# Mutating an antibody Fv against a metal-dependent transcriptional regulator

The target was a metal-dependent transcriptional regulator from a Tissierellia bacterium.

Target sequence: MKLYESAEDYLETILMLSEELEQVRSVDVANKMSFSKASVSVAMKKLREQNLVEFDSDGGIHLLPKGREIAERVYQKHMAIARFLRQIGVDPVTATQEACKIEHDISEDTFLKLIAHSQAIEEMKNS

Starting Fv: VH: EVQLVESGGGLVKPGGSLKLSCAASGFYFFLFDMSWVRQTPEKRLEWVATIDDYGNEKYYPDSVKGRFTISRDNAKNSLYLQMSSLRSEDTAMYYCARIFELSVTNARFKYWGQGTSVTVSS VL: EIVLTQSPALMAASPGEKVTITCSVSLSDSNSKLFWYQQKSETSPKPWIYGTSKLESGVPVRFSGSGSGTSYSLTISSMEAEDAATYYCQQNYNDRSTFGGGTKLEIK

Co-folded model of the target and the binder:
Amino acid sequence: MKLYESAEDYLETILMLSEELEQVRSVDVANKMSFSKASVSVAMKKLREQNLVEFDSDGGIHLLPKGREIAERVYQKHMAIARFLRQIGVDPVTATQEACKIEHDISEDTFLKLIAHSQAIEEMKNS
Amino acid sequence: EVQLVESGGGLVKPGGSLKLSCAASGFYFFLFDMSWVRQTPEKRLEWVATIDDYGNEKYYPDSVKGRFTISRDNAKNSLYLQMSSLRSEDTAMYYCARIFELSVTNARFKYWGQGTSVTVSS
Amino acid sequence: EIVLTQSPALMAASPGEKVTITCSVSLSDSNSKLFWYQQKSETSPKPWIYGTSKLESGVPVRFSGSGSGTSYSLTISSMEAEDAATYYCQQNYNDRSTFGGGTKLEIK
């Protein structure tokens, strides 16, 4: 049960929450990911040390440029895999949930080949 | 990083046609809705067209509807704008823009190219 | 179709002055957010403020956005020379995007 404890999953979660909430705090991340406050605290410290996030004086979490770059890339990979899963008949909710798990466990090369196949299917339908 | 490079602009006479291209790199192009936005010589920004990620839904303001056609080729990471029946008021810098949408209420033009210039003059 | 009206069209401010630029929207939509773009001479517009009040990455904290309904503003708490630019508001309505006319901000 550690899929969302990776630095990339934390960064993506912060990105998604920042589009919905006025201010993103550690408790919001913990609630969204269903993790303990202690686990999130350790992760946030590590992300700060890597210059991926910063905290303002009110405890608000902000993505630094590198952290945002990583978060957006991870989000795009999840979207691409979810799109493929829907193409093969997986319902949208399951596709979104399982795309996250699949992305975590496959190599970049495998991901790129999956996407090339997904695009080929789309081209056949649209031509 | 995200790059959008427009091309195909130039000088054209009223009633003429021109096709603009935008080459995209640094992101998974097929995931994103894309737009053309233009800036007139008076520095007004005007939205021109939007196409969804699949290329099925296309939207235009009344000022260009029926004259302009947006299209995309996801295999080539390319966006296009076919312009016809051009008028002097179509003179502008034309920008390719990627829509960033994690939430429908926050959809916005987050990444812009450098633009390609179109001049419609007799 | 909605209309976005920016005010003023042109202004100047001295270093350290508070600057407020307004954007009025002809129709209210409770789900709509306002977006701001900064444009300097010879460059494309840059996203600056999204979701009415949130700063894009790299935007100085002296900038803020606020508003709701038909009335929105961009504020600079203390003008700096690098803030001289044209600012545009933008909103989406019924699958259409509309920009304001722009506010050119100059340094005195």

All structures and binding outcomes here are computed predictions, with no affinity measurements behind them.

## Step 1: H:phenylalanine 100 to tyrosine

Changing H:phenylalanine 100 to tyrosine left the ranking about the same. (H: and L: mark the heavy and light chains, target residues have no prefix, and each chain is numbered sequentially.) Both rings lay against Glu72. The added hydroxyl formed a hydrogen bond to that glutamate while H:Tyr111 lost its own, so one donor may simply have replaced another. The starting design was retained.

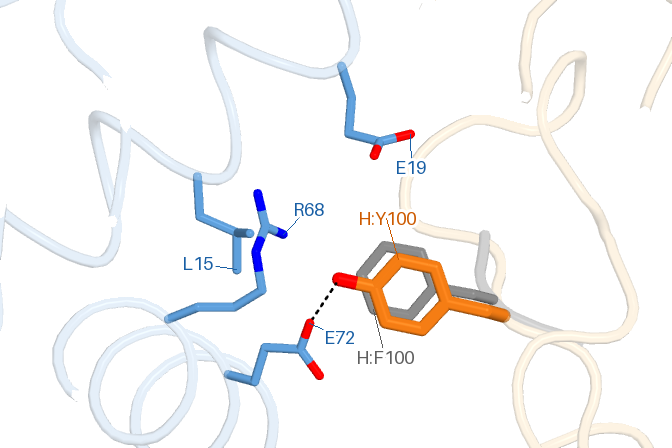
H:phenylalanine 100 to tyrosine near Arg68 and Glu72, with the old side chain gray, the new one orange and target residues blue. In every panel, a dashed line is a polar contact in that particular model; the description keeps to bonds found in a majority of the models.

## Step 2: H:tyrosine 28 to phenylalanine and H:leucine 102 to isoleucine

With H:tyrosine 28 changed to phenylalanine and H:leucine 102 to isoleucine, the Fv was predicted to bind better. H:Phe28 preserved the packing against Gln76 and Phe111 and the backbone hydrogen bond to Gln76, none of which needed a hydroxyl. H:Ile102 still met Leu15, Glu19 and Tyr75, and also reached Met16. Its different branching may have fitted this largely nonpolar helical patch more closely, although neither mutation was tested alone. The pair became the best design so far.

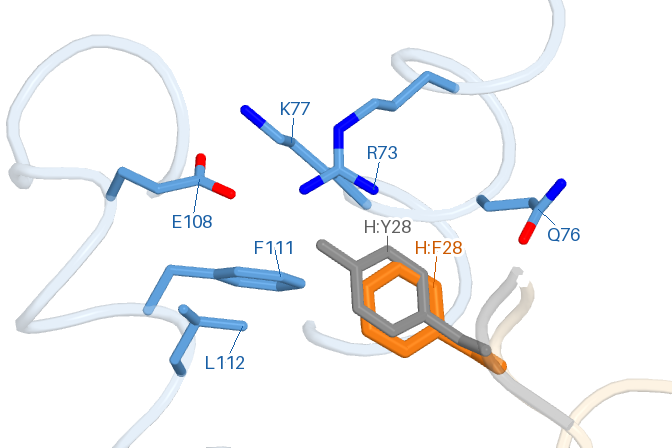
H:tyrosine 28 to phenylalanine, with target residues including Gln76, Phe111 and Leu112.

## Step 3: H:arginine 108 to lysine

The mutation of H:arginine 108 to lysine ranked far worse and was discarded. Lysine maintained the salt bridge to Glu19, but its charge sat near the similarly charged Arg68. H:Asn106 also lost its hydrogen bond to the Glu19 backbone, although H:Phe100 gained packing on that residue. Positive charge alone was apparently insufficient, and arginine's longer reach and flat guanidinium group may have organized this region better.

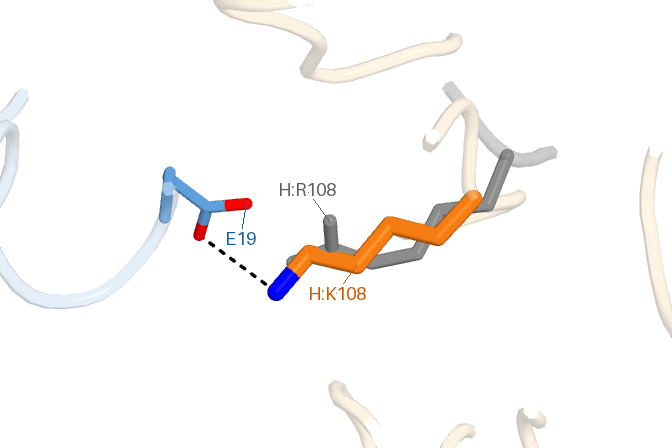
H:arginine 108 to lysine beside target Glu19.

## Step 4: H:tyrosine 54 to leucine and L:tyrosine 50 to leucine

Converting both H:tyrosine 54 and L:tyrosine 50 to leucine gave a design predicted to bind far worse. Beforehand, H:Tyr54 had rested against Arg83, while the framework residue L:Tyr50 had only grazed Ser18, Glu19 and Arg68. The variant could not be placed reliably on the target, so there were no new contacts to explain the result. Both tyrosines stayed.

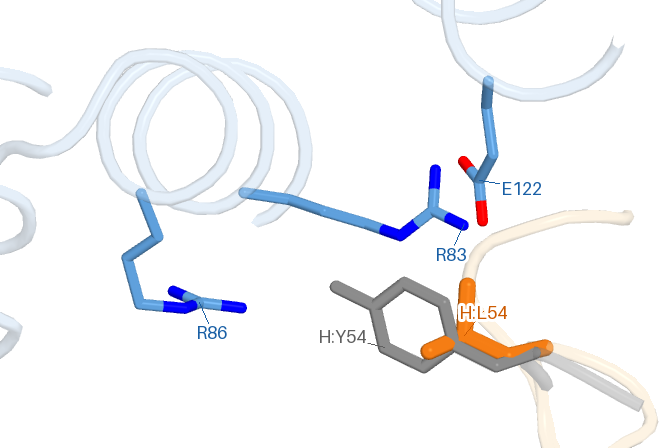
H:tyrosine 54 to leucine, with target Arg83, Arg86 and Glu122.

## Step 5: H:arginine 108 to glycine

Mutating H:arginine 108 to glycine made the design rank worse. The salt bridge to Glu19 vanished with the side chain, and H:Asn106 again lost its bond to the Glu19 backbone. That shared loss suggested that arginine supported the neighboring part of CDR-H3 in a way neither lysine nor glycine could. Arginine was kept.

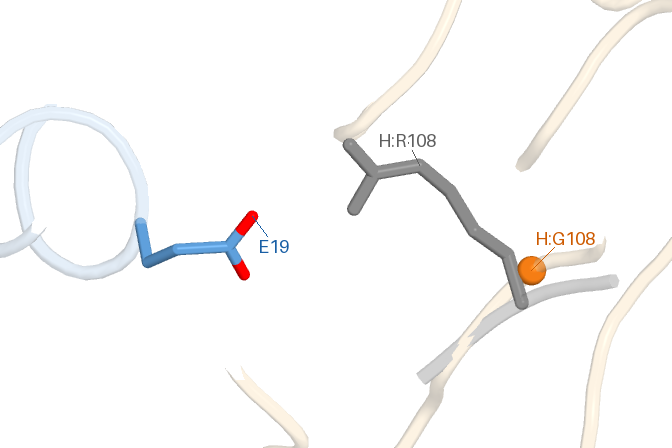
H:arginine 108 to glycine, shown with target Glu19.

## Step 6: H:phenylalanine 28 to tyrosine and H:isoleucine 102 to phenylalanine

This step returned H:phenylalanine 28 to tyrosine and changed H:isoleucine 102 to phenylalanine, and the result was predicted to bind worse. Position 28 made the same contacts with either ring. H:Phe102 touched Leu15, Glu19 and Tyr75 but, like the original leucine, missed Met16. This was consistent with a useful Met16 contact, though a penalty from the restored hydroxyl could not be excluded. Neither mutation was adopted.

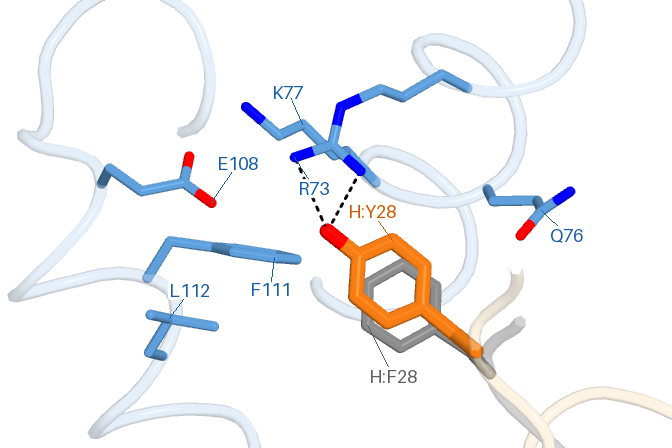
H:phenylalanine 28 to tyrosine, with target residues including Arg73, Gln76 and Phe111.

## Step 7: H:aspartate 53 to glycine and H:asparagine 106 to glutamine

Together, H:aspartate 53 to glycine and H:asparagine 106 to glutamine ranked far worse, and both were dropped. Aspartate had formed a salt bridge with Arg83, and asparagine had bonded to the Glu19 backbone. Neither replacement held a steady contact. H:Phe30 also lost its packing and backbone hydrogen bond with Arg83. A new bond from H:Asn56 to Asn126 evidently could not offset the damage at separate parts of the interface.

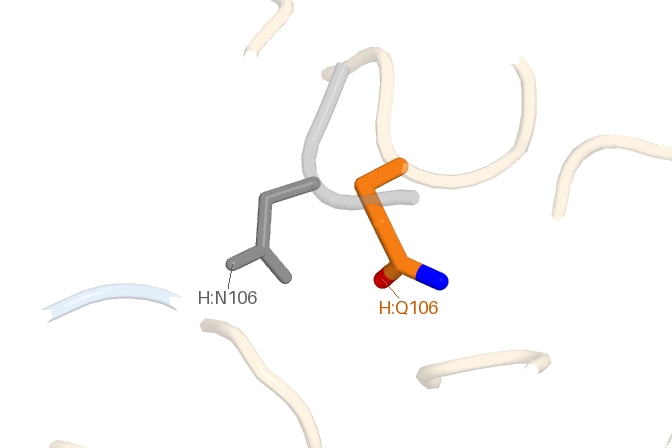
H:asparagine 106 to glutamine, with the old binder overlaid on the new pose and no target residue near enough to draw.

## Step 8: H:leucine 31 to glycine and H:serine 103 to glutamine

The Fv was predicted to bind worse after changing H:leucine 31 to glycine and H:serine 103 to glutamine. Leucine had nestled against Gln76, Met79 and Ala80, whereas glycine merely brushed Gln76, and H:Phe30 lost its backbone bond to Arg83. Serine had scarcely met Glu19, while H:Gln103 packed against Glu20 and hydrogen-bonded to it. Further bonds appeared from CDR-H2 to Ser118 and Glu122. These polar gains probably failed to repay the lost nonpolar packing, and the pair was set aside.

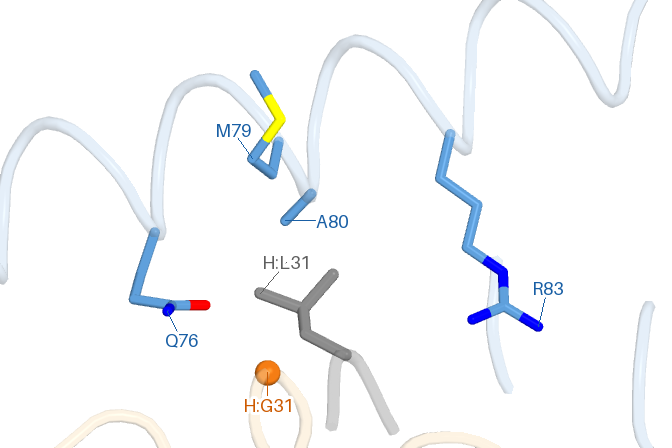
H:leucine 31 to glycine, with target Gln76, Met79, Ala80 and Arg83.

## Step 9: H:threonine 105 to lysine and L:serine 57 to threonine

Combining H:threonine 105 to lysine with L:serine 57 to threonine produced a design that ranked better. In CDR-L2, serine had only skimmed Pro65 and Arg68. Threonine, with its extra methyl group, packed against both and hydrogen-bonded to Arg68, while L:Lys54 gained packing on Ser18. Position H:105 had no steady target contact before or after. The contacts thus pointed to the light chain, but an effect of the added charge remained possible. Both mutations were carried forward.

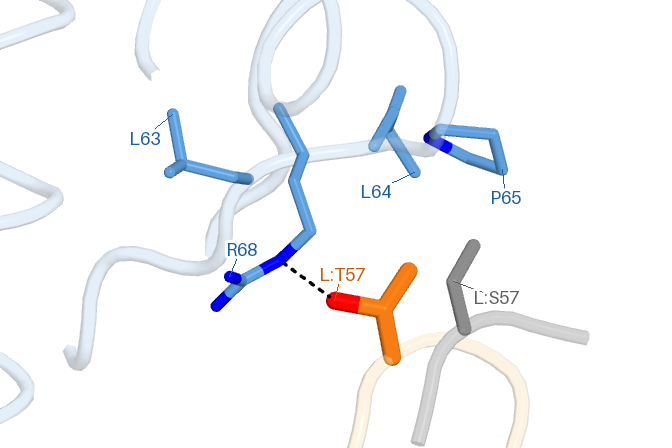
L:serine 57 to threonine, with target Leu63, Leu64, Pro65 and Arg68.

## Step 10: H:phenylalanine 28 to methionine and H:phenylalanine 30 to leucine

The variant carrying H:phenylalanine 28 to methionine and H:phenylalanine 30 to leucine ranked worse and was not kept. H:Met28 left Gln76 and lay against Lys77, Glu108, Phe111 and Leu112. H:Leu30 gave up Ala80 and Arg83, stayed on Ile115 and Gln119, added Ala116 and moved its backbone bond to Gln119. H:Leu31 lost Met79 and Ala80. Without the rings, CDR-H1 appeared to slide from one target helix toward its neighbor.

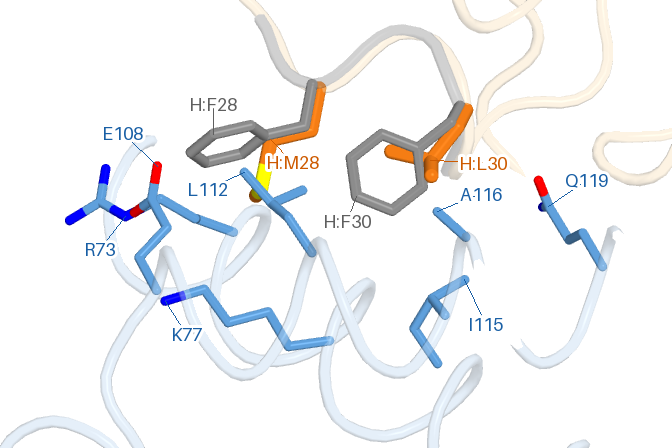
H:phenylalanine 28 to methionine and H:phenylalanine 30 to leucine near Lys77, Leu112, Ile115 and Gln119, with the old binder overlaid on the new pose.

## Step 11: H:phenylalanine 32 to asparagine and H:aspartate 53 to asparagine

Worse binding was predicted when H:phenylalanine 32 and H:aspartate 53 were each changed to asparagine. Position 32 exchanged packing on Gln76 for a hydrogen bond, which may have gained little because both amides could also bond to water. Neutral H:Asn53 lost the salt bridge and hardly reached Arg83, although H:Tyr54 gained a hydrogen bond there. Either mutation could have caused the decline, and the best design so far stood.

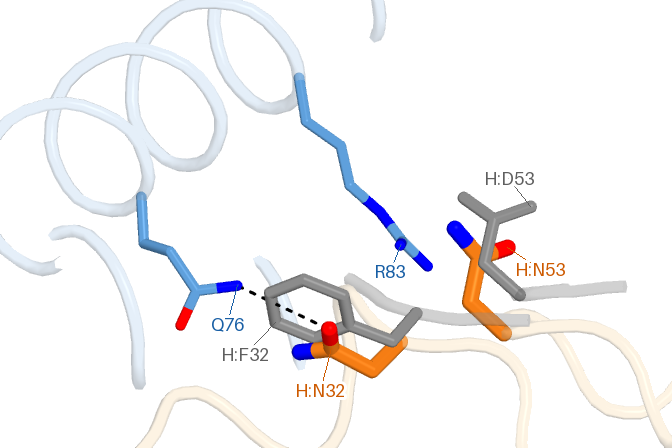
H:phenylalanine 32 to asparagine and H:aspartate 53 to asparagine, with target Gln76 and Arg83.

## Step 12: H:lysine 110 to tyrosine

With the single mutation of H:lysine 110 to tyrosine, the design was predicted to bind better. Lysine had held a positive charge close to Arg68, whereas tyrosine packed against that arginine and hydrogen-bonded to it. H:Phe100 gained contact with Leu15, and L:Thr57 gave up its own bond to Arg68. The likely benefit was the exchange of a repulsive neighbor for a neutral ring suited to a guanidinium group. This became the best design so far.

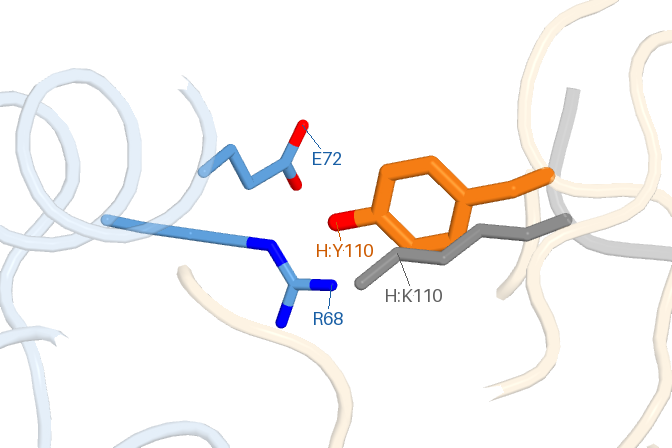
H:lysine 110 to tyrosine, with target Arg68 and Glu72.

## Step 13: H:phenylalanine 28 to tryptophan and H:tyrosine 111 to asparagine

The ranking was essentially unchanged by H:phenylalanine 28 to tryptophan together with H:tyrosine 111 to asparagine. The larger ring kept Arg73, Gln76 and Phe111, and traded Leu112 for Lys77 and Ile115. The shorter H:Asn111 lost tyrosine's hydrogen bond to Glu72, and H:Phe100 came away from Leu15 and Glu19. Gains and losses may have canceled, and neither mutation was retained.

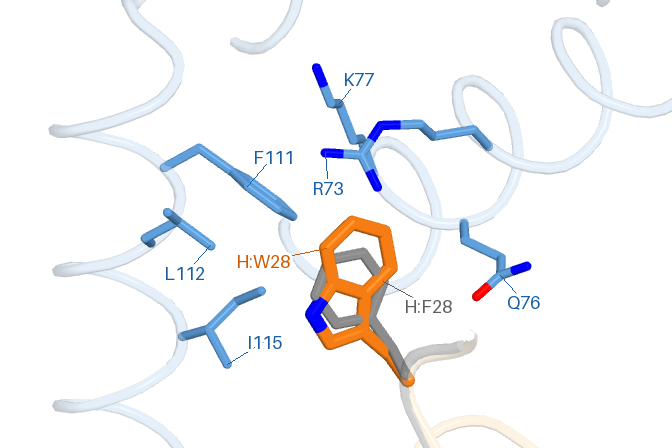
H:phenylalanine 28 to tryptophan, with target residues including Gln76, Lys77, Phe111 and Ile115.

## Step 14: H:phenylalanine 30 to leucine and H:leucine 31 to tryptophan

Changing H:phenylalanine 30 to leucine and H:leucine 31 to tryptophan made the Fv rank far worse. H:Leu30 kept only Gln119, losing its other packing and the backbone bond to Arg83. H:Trp31 took over Ala80, Arg83 and Ile115 from it, but abandoned leucine's contacts with Gln76 and Met79. The indole may have been too bulky for the leucine site. The pair was rejected.

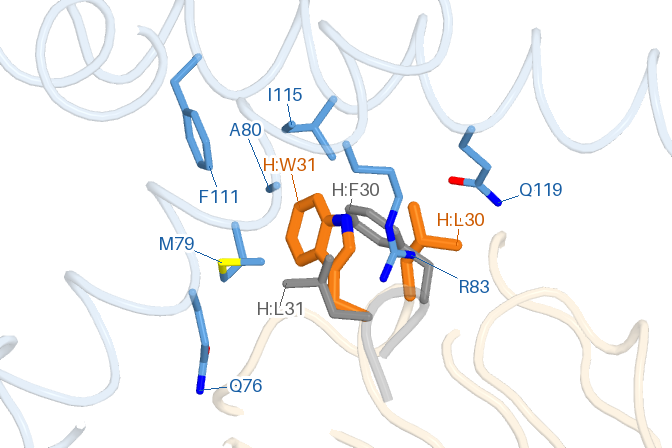
H:phenylalanine 30 to leucine and H:leucine 31 to tryptophan, with target residues including Met79, Ala80, Arg83, Ile115 and Gln119.

## Step 15: H:phenylalanine 32 to leucine and H:serine 103 to glycine

A design with H:phenylalanine 32 changed to leucine and H:serine 103 to glycine was predicted to bind worse. Leucine only grazed Gln76, where the ring had packed, and H:Phe28 lost contact with Arg73. Glycine removed serine's marginal touch on Glu19 and may have loosened CDR-H3. Reduced CDR-H1 packing was a plausible cause, though it was not isolated. Neither mutation was kept.

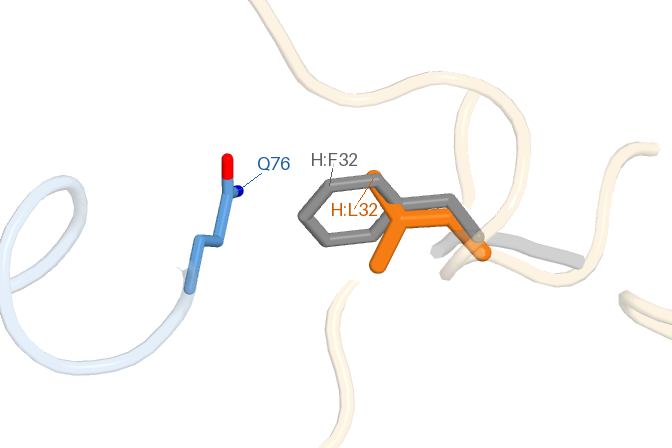
H:phenylalanine 32 to leucine beside target Gln76.

## The final design

The best design overall came from step 12 and ranked far better than the start, with a confidently predicted interface. It carried H:tyrosine 28 to phenylalanine, H:leucine 102 to isoleucine, H:threonine 105 to lysine, H:lysine 110 to tyrosine and L:serine 57 to threonine.

Final Fv: VH: EVQLVESGGGLVKPGGSLKLSCAASGFFFFLFDMSWVRQTPEKRLEWVATIDDYGNEKYYPDSVKGRFTISRDNAKNSLYLQMSSLRSEDTAMYYCARIFEISVKNARFYYWGQGTSVTVSS VL: EIVLTQSPALMAASPGEKVTITCSVSLSDSNSKLFWYQQKSETSPKPWIYGTSKLETGVPVRFSGSGSGTSYSLTISSMEAEDAATYYCQQNYNDRSTFGGGTKLEIK

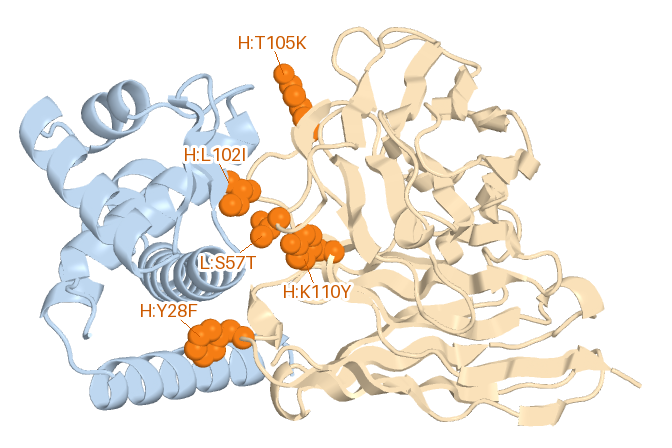
The whole final complex, with the target pale blue, the binder pale orange and side chains that differ from the start as orange spheres.

## What the target asked of a binder

Across the helices bearing Gln76 and Phe111, the predictions favored aromatic rings at H:28, H:30 and H:32, with a medium-sized leucine at H:31. Arg83 was best matched by a negative charge at H:53 beside tyrosine at H:54. Around Glu19, they favored isoleucine at H:102 reaching Met16, asparagine at H:106 bonding to the backbone, arginine at H:108 forming the salt bridge and tyrosine at L:50. Near Arg68, they preferred tyrosine at H:110 and threonine at L:57. The preferences at H:108 and H:110 rested on single mutations, while the others were inferred from pairs.

The predictions argued against lysine at H:108 or H:110, removing the charged partners of Glu19 and Arg83, and greatly shrinking or enlarging H:31. They also disfavored giving up CDR-H1 packing, even when new hydrogen bonds came in exchange.